The target is the ribonucleoside-diphosphate reductase class Ib glutaredoxin subunit from Bacillaceae.

Target sequence: MTKQSVTIYSHDQSQKSQRLKEQLDVWGVNYKEKNITDNPNYLLELQKQGVFATPAIFIDDTCIEGLQLDRIKHELQI

Starting nanobody, numbered sequentially along the chain: QVQLQESGGGSVQAGGSLRLSCVASGSIGIIIVMDWYRQAPGKQRELVAGITSRGRIAYGDFVKGRFTISRDNAKNTVYLQMDSLKPEDTAVYYCAALIENPDDNGVPYWGHGTQVTVSS

Backbone model:
Amino acid sequence: MTKQSVTIYSHDQSQKSQRLKEQLDVWGVNYKEKNITDNPNYLLELQKQGVFATPAIFIDDTCIEGLQLDRIKHELQI
Amino acid sequence: QVQLQESGGGSVQAGGSLRLSCVASGSIGIIIVMDWYRQAPGKQRELVAGITSRGRIAYGDFVKGRFTISRDNAKNTVYLQMDSLKPEDTAVYYCAALIENPDDNGVPYWGHGTQVTVSS
Repeated sequence: MTKQSVTIYSHDQSQKSQRLKEQLDVWGVNYKEKNITDNPNYLLELQKQGVFATPAIFIDDTCIEGLQLDRIKHELQI
Repeated sequence: QVQLQESGGGSVQAGGSLRLSCVASGSIGIIIVMDWYRQAPGKQRELVAGITSRGRIAYGDFVKGRFTISRDNAKNTVYLQMDSLKPEDTAVYYCAALIENPDDNGVPYWGHGTQVTVSS
């Protein structure tokens, strides 16, 4: 397993955000969570990168919007 | 099927005040964030202010305490009180919202924009 940087942008009232976190935990993936409901600056970070959907996951430089688990698993090489 | 409608723009002398409103309507789910952006001719769009469903607030660096964002959840409305206006605040101001419902991902919606013009 390469040392990939994994960051998710989430919000509290999202079932998809919760499911993404649960799936990453099942896969044993270490990640940093930026919860937009706690800090609107995280949404600004997404908008500056041209990403407008949550949850969003960044794996190194690759962004995957929404709950695209098959695509995420592929990018994580697991 | 969400629409955002800005209002309250107009012309004002430097040092004056304006209050912008943005009303969200349609098939509204959970409004996660409502933001104000602005874009002046020849410049990139920039964040003015944002407020989350938990009441967290952020401002663009240029605001310097002159603007205040607030939200009325019962009316699905966000306000931007703009005080001590300067000619460099002249721009089109856009409302944006990040909204989630069972049928959508958390996807932003944008208003049409309202012109703010500040004269010297």

Every structure and every effect on binding described here comes from computation, not from experiment.

For the first mutant, G106A in the binder's CDR3 loop, the predicted verdict on binding is neutral. G106 makes a backbone-to-backbone hydrogen bond with target T54, and alanine preserves it. Such a bond needs no particular side chain, and a methyl group appears tolerable in this setting. The starting sequence remains the working design.

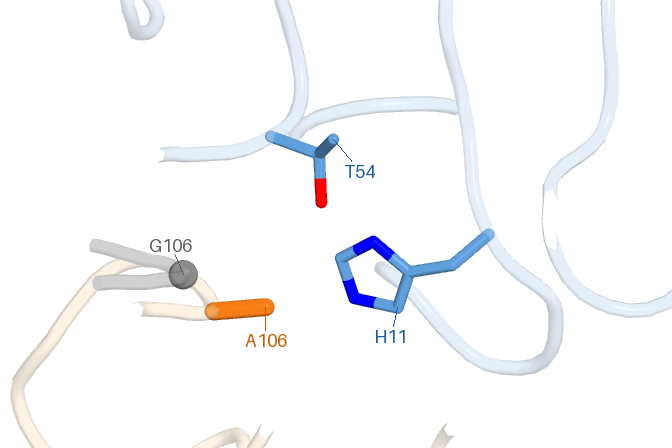
G106A beside target H11 and T54, with the old side chain in gray, the new one in orange and target residues in blue. Throughout, dashed lines are the polar contacts of just the one model drawn; only those that persist from model to model count as bonds in the text.

If G106H goes ahead, the working design is expected to be the better binder of the two. With histidine, the model cannot place the binder reliably. A ring may be hard to accommodate where the backbone comes so close to target T54, and glycine stays.

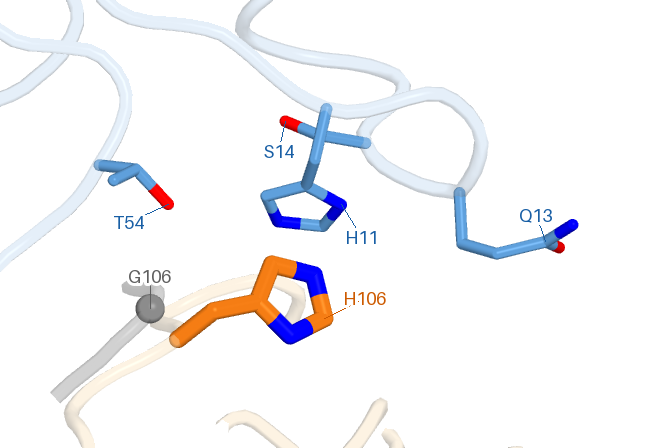
G106H with target H11, Q13, S14 and T54.

With L98T built into CDR3, the target is predicted to find the binder a looser partner. L98 rests against target L43, a typical hydrophobic pairing, whereas the mutant has no dependable binding geometry. Threonine is shorter and more polar, so it probably covers this surface less well. Leucine is kept.

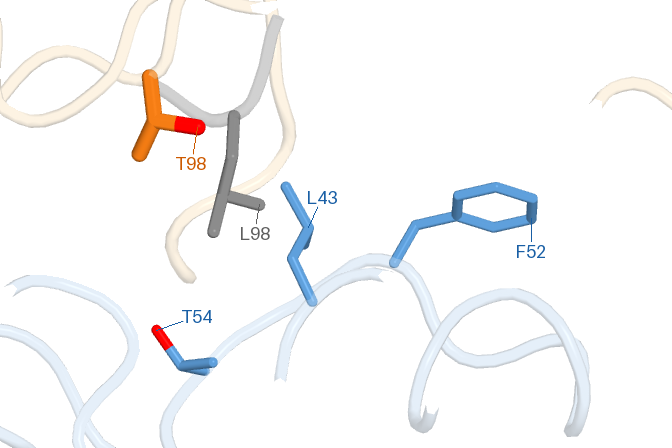
L98T with target L43, F52 and T54.

Relative to the working design, G106F makes the computed interaction weaker and is dropped. The complex is too uncertain to show whether the hydrogen bond to target T54 survives. Since nonpolar phenylalanine loses ground as polar histidine does, bulk or lost backbone freedom is a likelier cause than polarity.

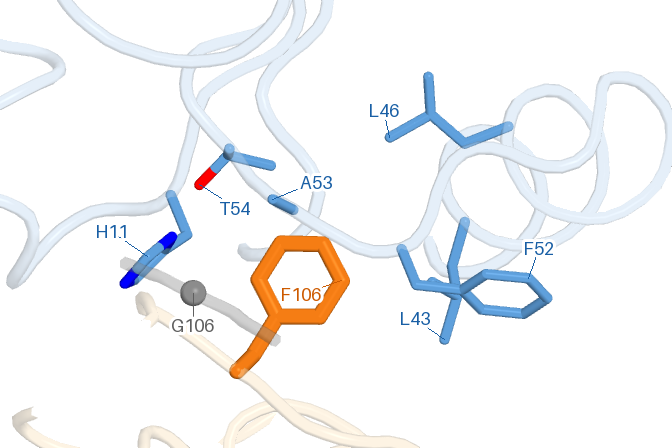
G106F with target H11, L43, L46, F52, A53 and T54.

Computationally, the binder carrying V33W in CDR1 binds less favorably than the working design. Valine touches target I36, while the tryptophan mutant has no trustworthy placement. Its broad, rigid ring may fit this site poorly, and it is not adopted.

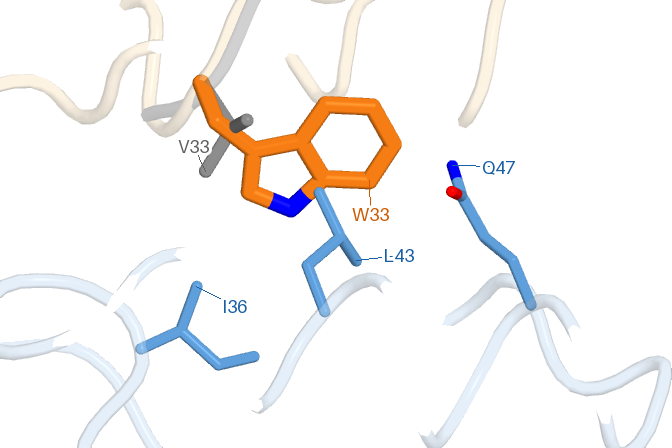
V33W laid onto the earlier design's pose, with target I36, L43 and Q47.

Modelled in complex with the target, the CDR2 mutant T52N appears to be a stronger binder. Like threonine, asparagine lies against target T37 and hydrogen-bonds to its backbone. It gives up contact with target P40, which binder L47 picks up. Meanwhile, binder R54 loses its packing against target T37, as does binder R56 against target D38. A small repositioning of the binder may help, but these exchanges do not clearly explain the gain. T52N enters the working design.

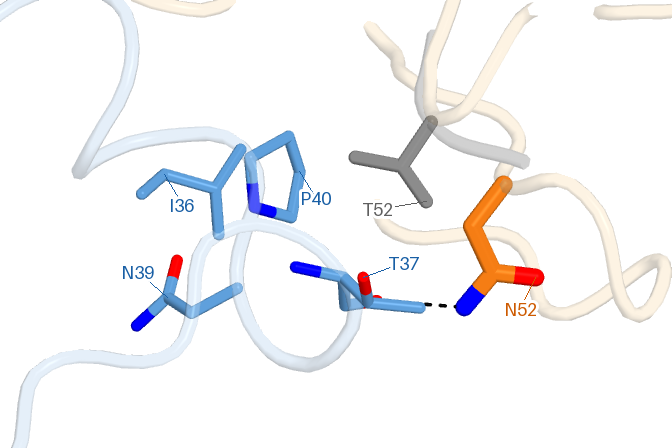
T52N with target I36, T37, N39 and P40.

For L98W, the predicted verdict is strongly unfavorable. In the working design, L98 now nestles among target H11, I36 and L43, but with tryptophan no reliable arrangement emerges. The indole is plausibly too large for a space that leucine already fills, and the mutation is discarded.

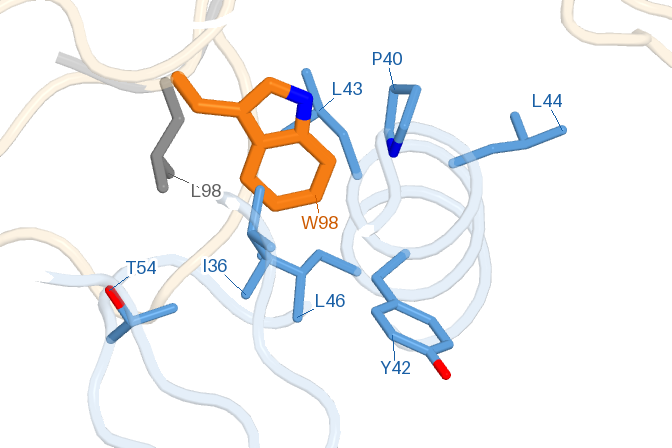
L98W laid onto the earlier design's pose, with target residues including I36, P40, L43 and T54.

If L98H is made instead, the working design is expected to remain the better binder by far. Leucine's contacts with target H11, I36 and L43 give way to an uncertain complex. Taken with threonine and tryptophan, histidine suggests that this site needs both the shape and the hydrophobicity of leucine, which is retained.

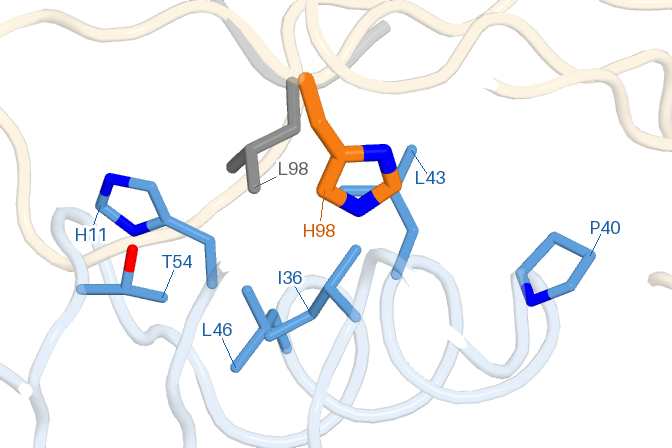
L98H laid onto the earlier design's pose, with target residues including H11, I36 and L43.

With G106N, the target is predicted to find the binder a much looser partner. Glycine hydrogen-bonds to target T54 through its backbone, while the mutant's contacts cannot be assigned with confidence. Asparagine tolerates some backbone conformations typical of glycine, so its poor showing hints that space is the constraint. The working design is unchanged.

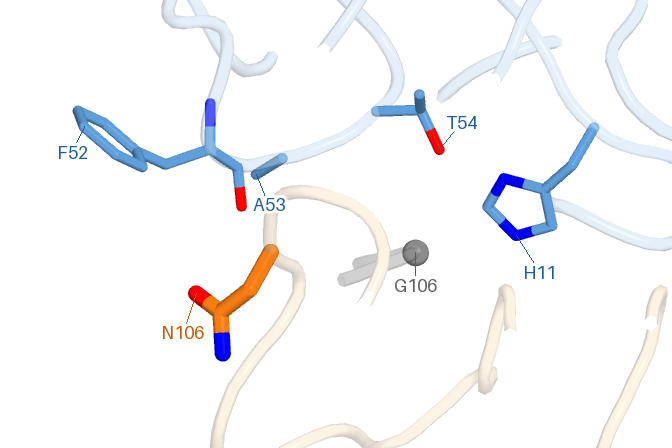
G106N laid onto the earlier design's pose, with target H11, F52, A53 and T54.

Compared with the working design, V33H weakens the modelled interaction. Valine's contact with target I36 is replaced by a histidine contact with target L43, and binder L98 loses its own hold on L43. The ring seems to compete with a useful neighbor, showing how a new contact can cost existing ones. The mutation is not kept.

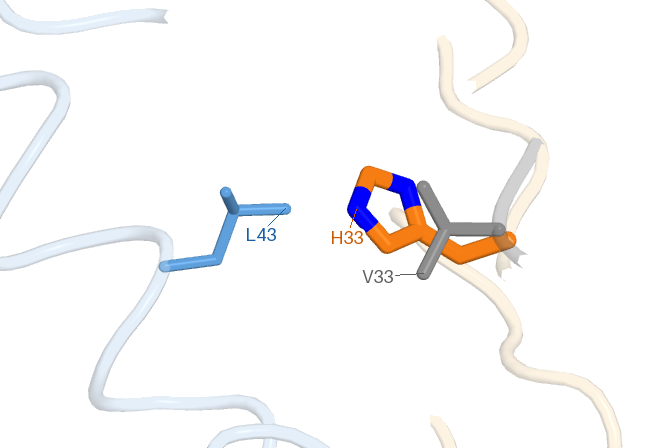
V33H with target L43, the old binder laid onto the new pose.

By computation, G106F, now tried alongside T52N, binds far less favorably than the working design. Glycine's backbone bonding to target T54 again gives way to a poorly defined complex. The change in CDR2 has apparently made no room for a ring in CDR3, so glycine stays.

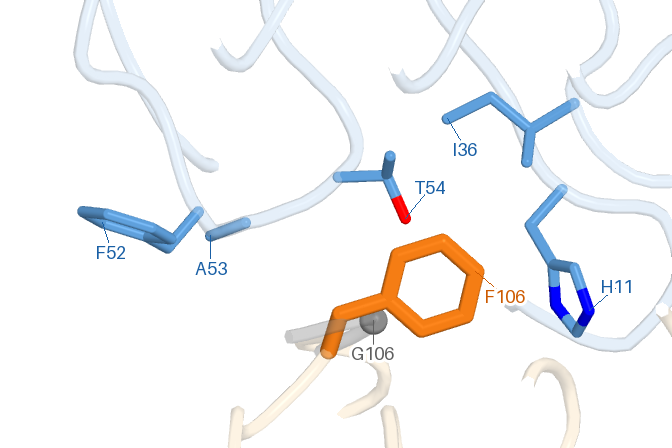
G106F with target H11, I36, F52, A53 and T54.

Modelled with the target, the CDR2 mutant R54K seems about equal to the working design as a binder. Arginine forms a salt bridge with target D12, and so does lysine. Positive charge therefore appears to matter more than the group that carries it. With no clear gain, arginine is retained.

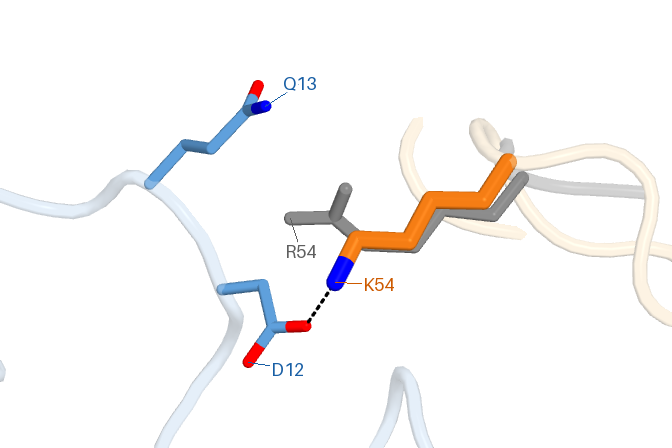
R54K with target D12 and Q13.

For N105S in CDR3, the computed verdict is favorable. Asparagine hydrogen-bonds to target K16, whereas serine only grazes target H11, K16, A53 and T54. However, binder D103 gains a salt bridge with K16. The smaller side chain may let the loop offer this lysine a charged partner in place of a neutral one, so the benefit is probably indirect. N105S joins T52N in the working design.

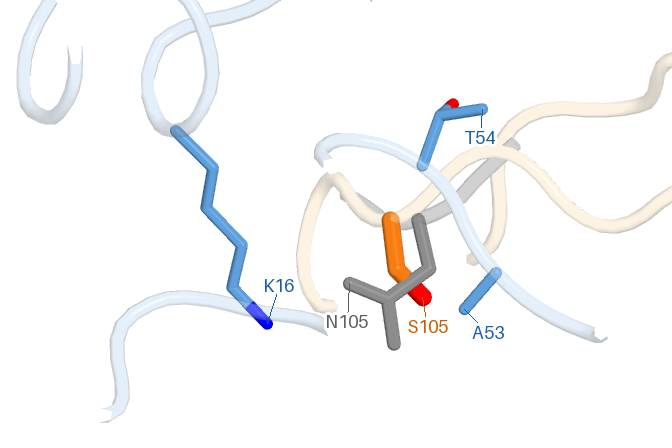
N105S with target K16, A53 and T54.

If G106A is introduced into this updated sequence, the working design is predicted to be the better binder. Alanine keeps the backbone-to-backbone bond with target T54 but loses glycine's additional hydrogen bond to that residue. It also meets target H11, while binder L98 loses contact there. A methyl group that was harmless earlier now seems to intrude, so tolerance can depend on the surrounding sequence. Glycine is kept.

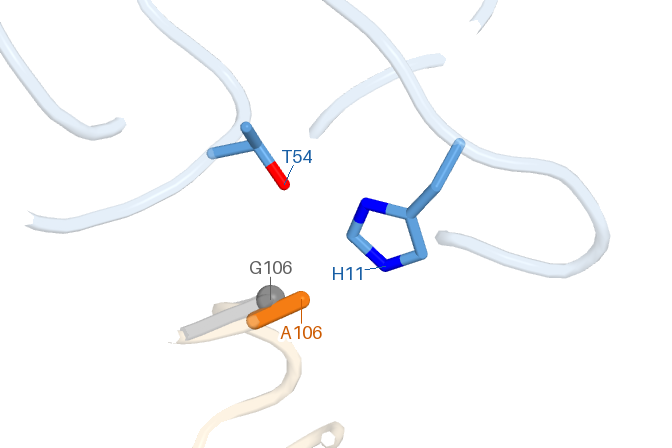
G106A with target H11 and T54.

With D35M engineered into CDR1, the target is expected to find the binder a far looser partner. Aspartate only brushes target P40 and L43. Methionine settles against L43, but binder L98 loses target I36 and L43, and binder R45 loses target L44. Adding a hydrophobic group near a hydrophobic patch apparently disrupts better packing already in place. Aspartate stays.

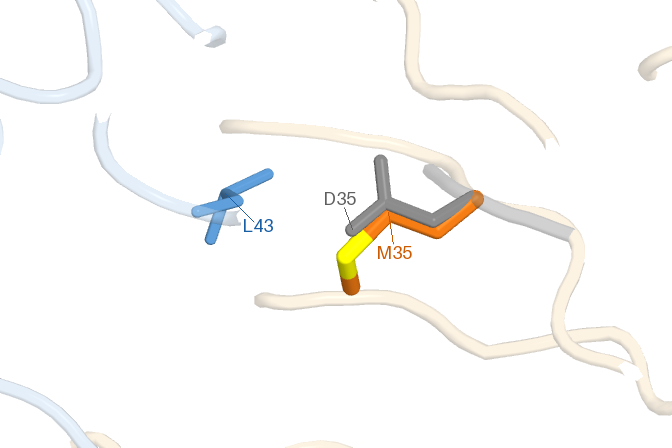
D35M with target L43, the old binder laid onto the new pose.

Relative to the working design, V33R makes the predicted interaction much stronger. Arginine preserves valine's contact with target I36, adds packing against target P40 and hydrogen-bonds to the backbone of target T37. Unlike the rings of tryptophan and histidine, its flexible chain can probably follow the nonpolar surface while delivering a donor to a backbone carbonyl. The mutation is carried forward.

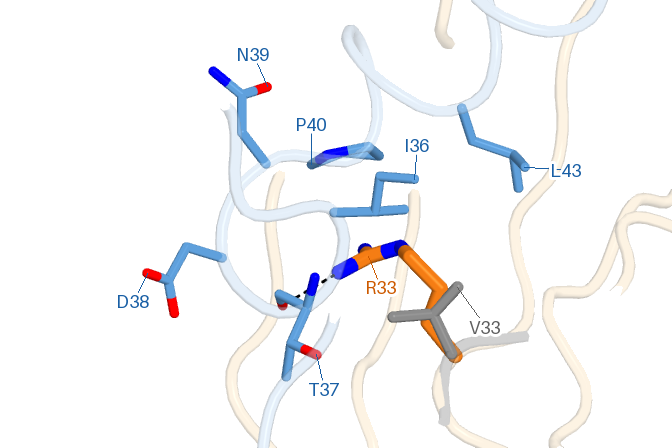
V33R with target I36, T37, D38, N39, P40 and L43.

The best design overall combines V33R, T52N and N105S. Its interface is modelled with confidence, and it is predicted to bind far better than the starting nanobody.

Final sequence: QVQLQESGGGSVQAGGSLRLSCVASGSIGIIIRMDWYRQAPGKQRELVAGINSRGRIAYGDFVKGRFTISRDNAKNTVYLQMDSLKPEDTAVYYCAALIENPDDSGVPYWGHGTQVTVSS

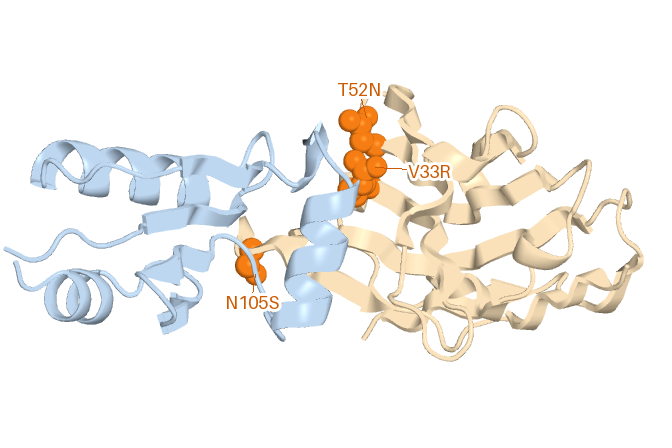
The whole final complex, with the target in pale blue, the binder in pale orange and the side chains that differ from the start as orange spheres.

Against this target, the predictions favor a binder that covers the H11, I36 and L43 patch with a medium-sized aliphatic side chain, here L98, and approaches target T54 with the bare backbone of G106. Around target T37, they favor hydrogen bonds to the backbone, supplied by a long, flexible arginine at binder position 33 and by asparagine at 52. Binder framework residues Y37, R45, L47 and W110 extend the interface over target P40, L44 and Q47, although no mutant tests them.

The modelled interface also pairs charges. Binder position 54 suits a positive side chain facing target D12, and a small serine at 105 appears to let binder D103 engage target K16. The predictions disfavor rings at binder position 33, polar or aromatic replacements at 98, methionine at 35 and side chains at 106, where even alanine is neutral at best. Above all, they argue against gaining a new contact at the expense of the packing around binder L98.